The target is a protein containing a tetracycline repressor SlmA-like C-terminal domain. The site is a mostly helical, arginine-rich surface, and the binder is an antibody Fv. Nothing here is measured: every structure and outcome is a computed prediction.

Target sequence: MTTAAAELETEVRRLRIRIISLTTAQLDEAAPPAASRRAAIREALTEFSQVGSEARPVPELADQNLADQVVVLLEHGLRSARTLPEPDRENRIDTLTEAAVRLRRTLA

Starting Fv: VH: QITLKESGPTLVKPTQTLTLTCTVSGFSLDDDEVHWIRQPPGKALEWLGVIDHGGYKVYNAAFMSRLTITKDNSKNQVVLTMNNMDPVDTATYYCARISRGGKGFDYWGQGTLVTVSS VL: DIQMTQSPSSLSASVGDRVTITCKASQDISDFLAWYQQKPGKAPKLLIYDASNRFTGVPDRFSGSGYGTDFTFTISSLQPEDIATYFCQQYVLDPDTFGQGTKLEIK

Computed backbone of the complex, before any changes:
């Protein structure tokens, strides 16, 4: 496992923990610049898909699925990046990591 | 050789603004991030906020209305500004670097005690 | 915010004793936990990261264990230079939060 991949996997674990901890009321709270934490998560899912899944549409599922959707899309993006030659592989992984960190900090 | 050092006033009057500068050496603010943490006498450490390598900031909600963190990469400086100081803000203020991979604070400044008193 | 509760708040032990300090998180933090040593008037020093990994240069008498919410820090054979306050810290979520500390004294 490369250092870049290990960093992304760590951020996936952090995001899962945060999202699972949020109640419906906390998901409704404003998370500037997003209207709510829920909105921030859904916008990030779109971004993860754009970077790692060729912008495939992300289904709008119930709140209890949000953490799983984040995990699935980031893990798929990592697997997809592993098929790329360097430097594209590392650049893709770093882009996903930056998006994941940005989401985690927005959800703080 | 990685070092961090806090500098600024040690005595501040209530309502005044505190400005502390963290000067770093041995690493680049383009690559790593610096956090501000304080410790009131005899109490637990309190995380104040962070500015990351790209300039993105996160503040502890308890302080965010009066807290600003900025940096100047060319001067190796990270600056904490805290408005409307109160005696309860008396504490030792630290800057610290997050370790590679985000695994705790591996290097800390020596700390500076700031007393807020009339 | 994630609250970190340490116990005991203080303890006294003899050189050579096994010392155990516990830390409890208010929610699951996986293994995103660090332990620090802080001597009077000094900044904290990182001892353990990711619940169980010793930081560079830390003697092997210091160890940590745990996962989820319950964590343990152990000094296997207390030395005179180990007089300090010990803190846990979670770093899974912002804001980072710290335990209130355990003051360790030598009998």

Numbering is sequential along each chain. Binder residues are marked heavy or light, and unmarked ones belong to the target. At the start, CDR-L1 and CDR-L3 cover T10, R13, R14, I17 and R18, while heavy E33, heavy D52 and light D94 form salt bridges with R105.

## Round 1: light 29 and 31

Light I29→E/D31→E makes for a far worse predicted binder. Light 29 only grazes I17 either way, and light 31 keeps its salt bridge to R13. However, light S30 loses its hydrogen bond to R13, and light D94 its bridge to R105. The damage seems indirect, and neither change can be singled out.

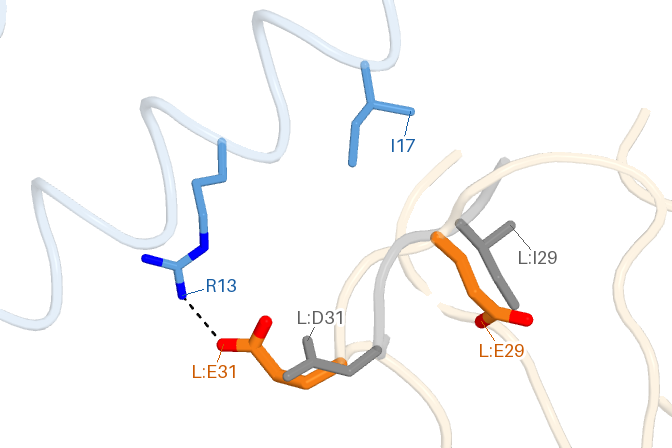
Light I29→E/D31→E near R13 and I17, with old side chains gray, new ones orange and target residues blue. Throughout, dashed lines are the polar contacts of just the one model drawn; some don't hold up in repeat predictions, and the text doesn't count them.

## Round 2: light 31 and 32

The light D31→W/F32→Y mutant is predicted to be strongly affinity-reducing. Originally, light D31 pairs with R13 and light F32 lies against T10, R13, R14 and I17. The mutant cannot be placed reliably, so crowding by the larger side chains is only a guess.

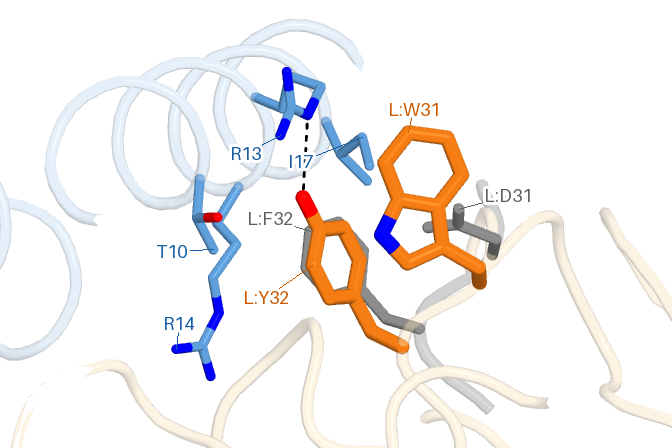
Light D31→W/F32→Y with T10, R13, R14 and I17.

## Round 3: light 93

The predicted outcome for light L93→I, compared with the working design, is a gain. Both isomers rest against R18, so the contacts don't explain the difference, though branching nearer the backbone may suit the loop. The change carries forward.

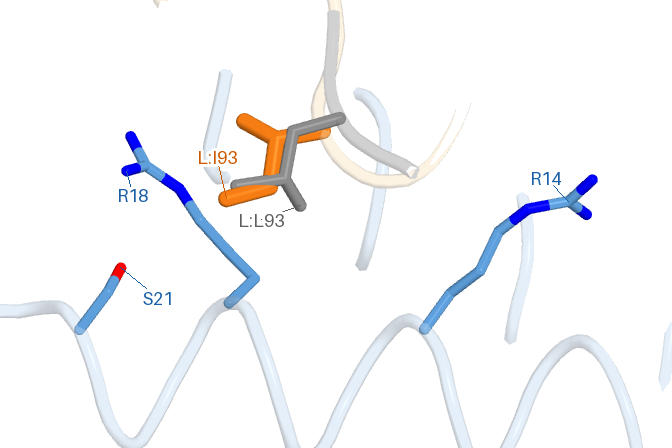
Light L93→I beside R14, R18 and S21.

## Round 4: heavy 50, light 30

If heavy V50→L/light S30→K is applied, binding is expected to go down. Light 30 trades its hydrogen bond to R13 for a salt bridge with E7, and heavy 50 brushes R13 instead of R105. The Fv sits differently, so the new charge pair is no simple addition to the old interface.

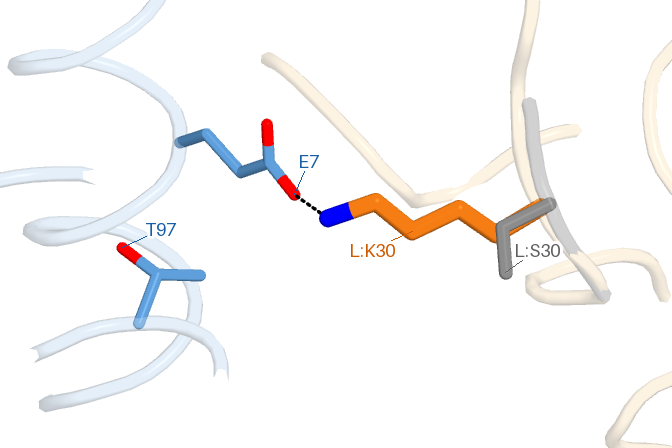
Light S30→K with E7 and T97, the old binder laid onto the new pose.

## Round 5: heavy 102, light 92

Heavy G102→P/light V92→I is likely a large setback. Light 92 still touches R14 and I17. Heavy 102 exchanges a backbone hydrogen bond to R14 for packing against T10 and R14, while heavy R100 reaches E7 and light F32 leaves I17. Proline's rigid backbone and missing amide hydrogen could be responsible, but so could the extra bulk at light 92.

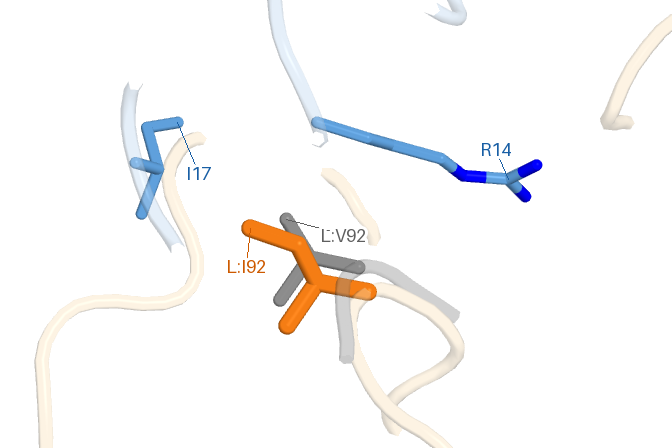
Light V92→I beside R14 and I17.

## Round 6: light 31

Light D31→G makes for a far worse binder in the prediction. The salt bridge to R13 disappears with nothing steady replacing it, and heavy G102 loses its backbone bond to R14. This suggests R13 needs a polar partner here, although glycine may also loosen the loop.

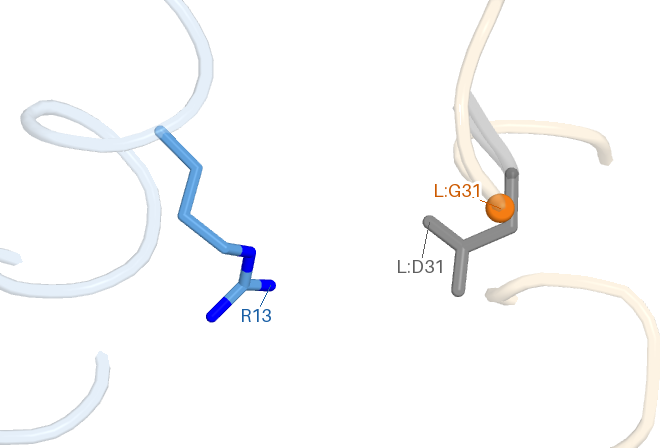
Light D31→G next to R13.

## Round 7: light 32

Light F32→L is classed as affinity-reducing in the model. Leucine keeps R13 and R14 but gives up T10 and I17. Light D50 gains a bridge to R13, but heavy K103 brings a positive charge near that arginine, and the hydrogen bonds from heavy G102 and light S30 vanish. The broad ring apparently spans this helix better.

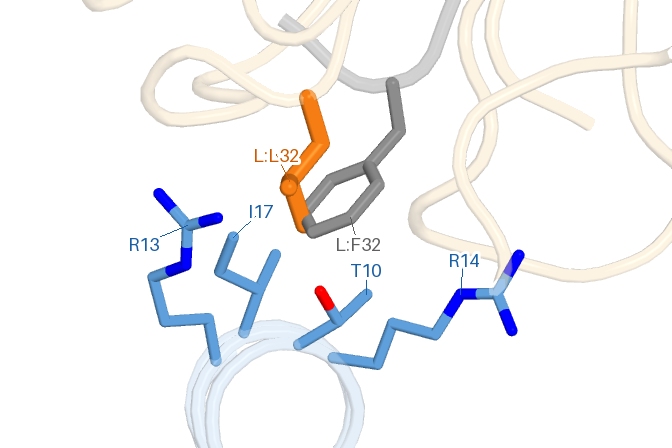
Light F32→L against T10, R13, R14 and I17.

## Round 8: light 92

Against the working design, the computed result for light V92→L is a loss. Both residues contact R14 and I17, but light S30 no longer bonds to R13. The longer side chain may nudge CDR-L1 out of position.

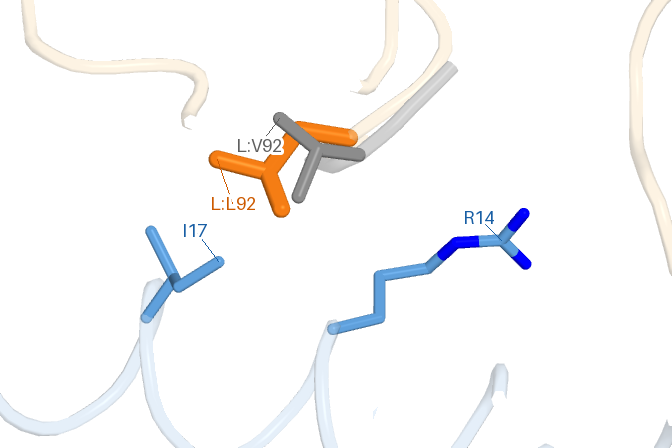
Light V92→L with R14 and I17.

## Round 9: heavy 99

With heavy S99→R, predicted binding goes up. Neither residue holds a steady target contact, but neighbouring heavy R100 now settles against E7. The benefit is probably indirect, through the shape of CDR-H3. The change joins the working design.

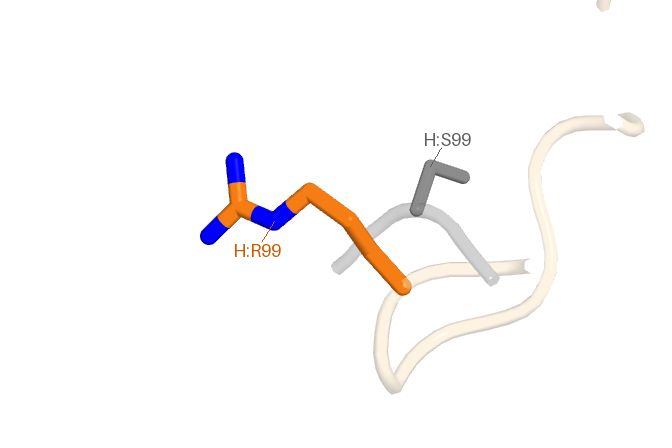
Heavy S99→R, with no target residue close enough to draw.

## Round 10: heavy 101, light 94

Heavy G101→S/light D94→E is likely an improvement. Heavy 101 only skims E7 and T10, before and after. In the working design, light D94 bridges to R104 and touches A108. Glutamate drops A108 but bridges to both R104 and R105, and also lies along R105. Its extra methylene plausibly supplies the reach, though the two changes aren't tested separately. Both are kept.

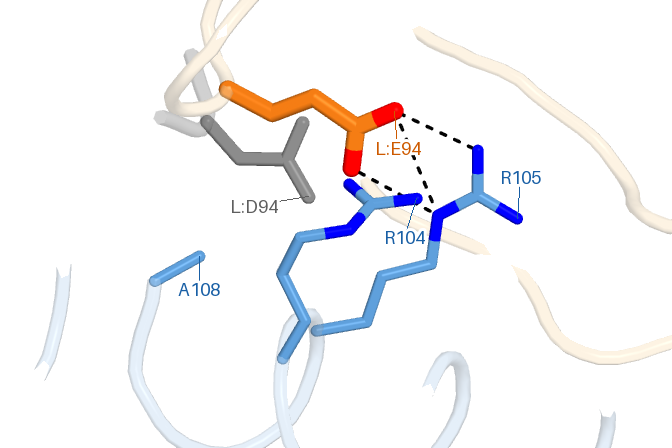
Light D94→E with R104, R105 and A108.

## Round 11: light 31 and 91

Light D31→N/Y91→N leaves predicted binding about unchanged. Light 31 now holds R13 by a hydrogen bond instead of a salt bridge, light 91 keeps its backbone bond to R14, and heavy R100 gains a bridge to E98. A neutral polar partner may therefore be enough for R13, unless the other shifts mask a cost. Neither change is kept.

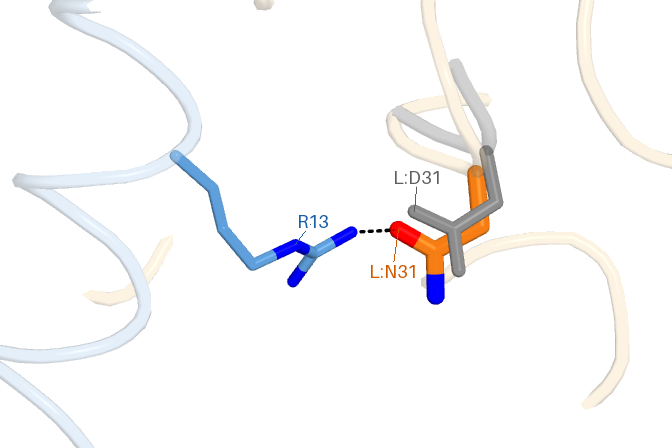
Light D31→N beside R13.

## Round 12: heavy 100, light 30

The heavy R100→N/light S30→Y mutant is modelled as affinity-reducing. Heavy 100 loses both its packing and its salt bridge with E7. Light 30 still touches I17 but stops bonding to R13, while light V92 and light I93 come away from R14 and R18 respectively. Each change removes a polar contact, so either could contribute.

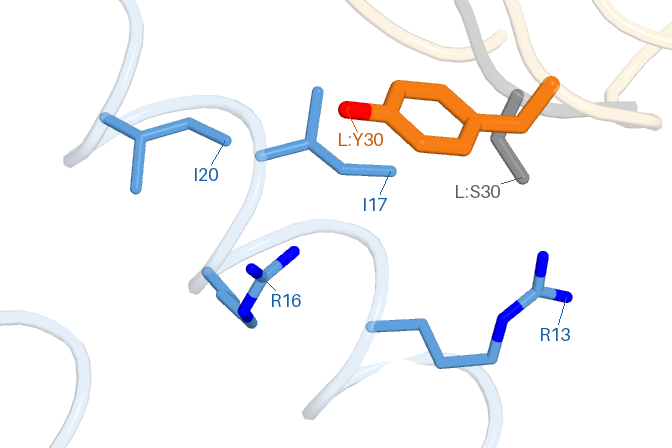
Light S30→Y among R13, R16, I17 and I20.

## Round 13: light 29

For light I29→Y, the predicted outcome is a loss against the working design. Both side chains hardly reach I17, so the contacts offer no explanation. Isoleucine may support CDR-L1 from within, which would also fit round 1.

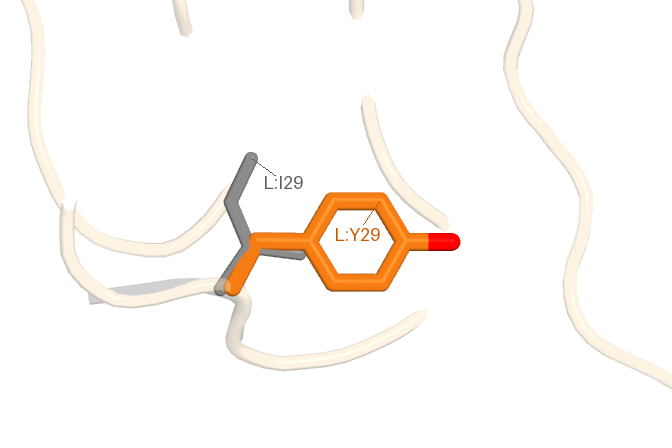
Light I29→Y, with no target residue near enough to show.

## Round 14: light 92

If light V92→Y is applied, computed binding falls sharply. Tyrosine keeps I17, adds R18 and hydrogen-bonds to S21, but leaves R14. Light S30 also loses R13, light F32 loses T10, and light E94 loses its bridge to R104. As with leucine, extra bulk here seems to unseat surrounding contacts.

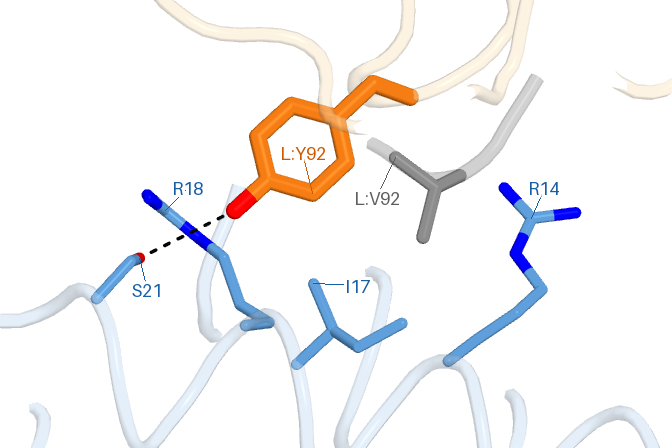
Light V92→Y with R14, I17, R18 and S21.

## Round 15: light 91

Light Y91→A is likely a wash. Its hydrogen bond to R14 comes from the backbone and survives, and heavy G102 regains one to the same arginine. As in round 11, the ring looks dispensable. The working design keeps tyrosine.

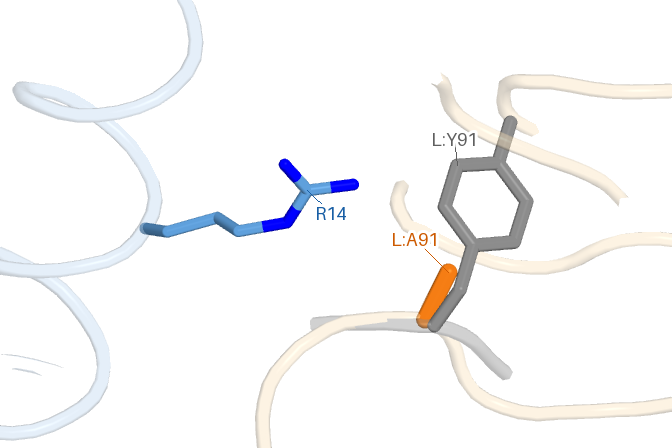
Light Y91→A next to R14.

## Round 16: heavy 104, light 93

Heavy G104→V/light I93→F makes for a better predicted binder. Where isoleucine meets only R18, phenylalanine spans I17, R18, S21 and R104. Heavy 104 has no steady target contact either way. Heavy S101 gains a hydrogen bond to E7, heavy K103 meets T10, light V92 swaps packing against R14 for a backbone bond, and light F32 loses I17.

A flat ring suits isoleucine and the long stems of arginines, while valine may stiffen CDR-H3, so the credit can't be divided. Both changes are kept.

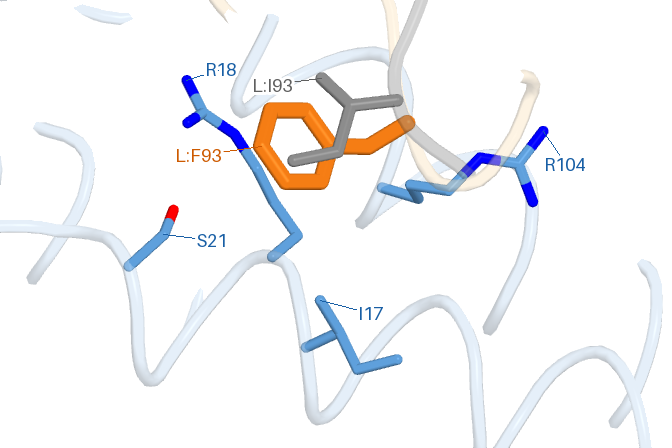
Light I93→F among I17, R18, S21 and R104.

## What the predictions favor

The best design carries heavy S99→R/G101→S/G104→V and light L93→F/D94→E. It is predicted to bind far better than the start, with a confidently modelled interface.

Final Fv: VH: QITLKESGPTLVKPTQTLTLTCTVSGFSLDDDEVHWIRQPPGKALEWLGVIDHGGYKVYNAAFMSRLTITKDNSKNQVVLTMNNMDPVDTATYYCARIRRSGKVFDYWGQGTLVTVSS VL: DIQMTQSPSSLSASVGDRVTITCKASQDISDFLAWYQQKPGKAPKLLIYDASNRFTGVPDRFSGSGYGTDFTFTISSLQPEDIATYFCQQYVFEPDTFGQGTKLEIK

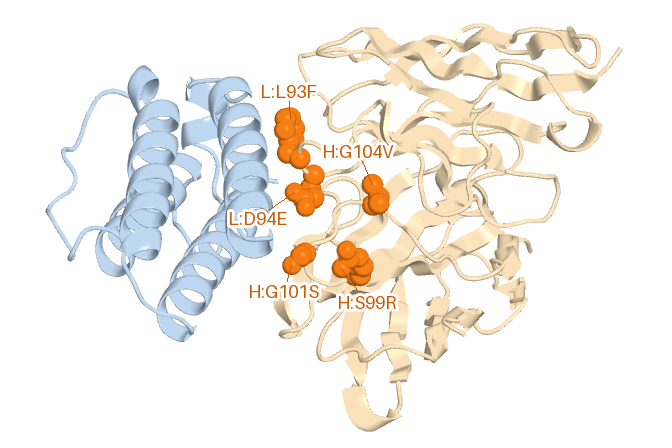
The final complex, with the target pale blue, the binder pale orange and side chains that differ from the start as orange spheres.

The predictions favor meeting this target's arginines with both polar partners and aromatic surfaces. For R13, that means serine at light 30 and aspartate, or possibly asparagine, at light 31. Glutamate at light 94 reaches R104 and R105, with heavy E33 and heavy V58 also holding R105. Phenylalanines at light 32 and 93 provide the broadest packing, while light 91 works through its backbone and tolerates smaller side chains. CDR-H3 adds contacts to E7 and T10, apparently helped by residues that don't touch the target.

Keep valine at light 92 and isoleucine at light 29. Avoid stripping the side chain from light 31 or the ring from light 32, and be wary of bulk that gains one contact while displacing several others.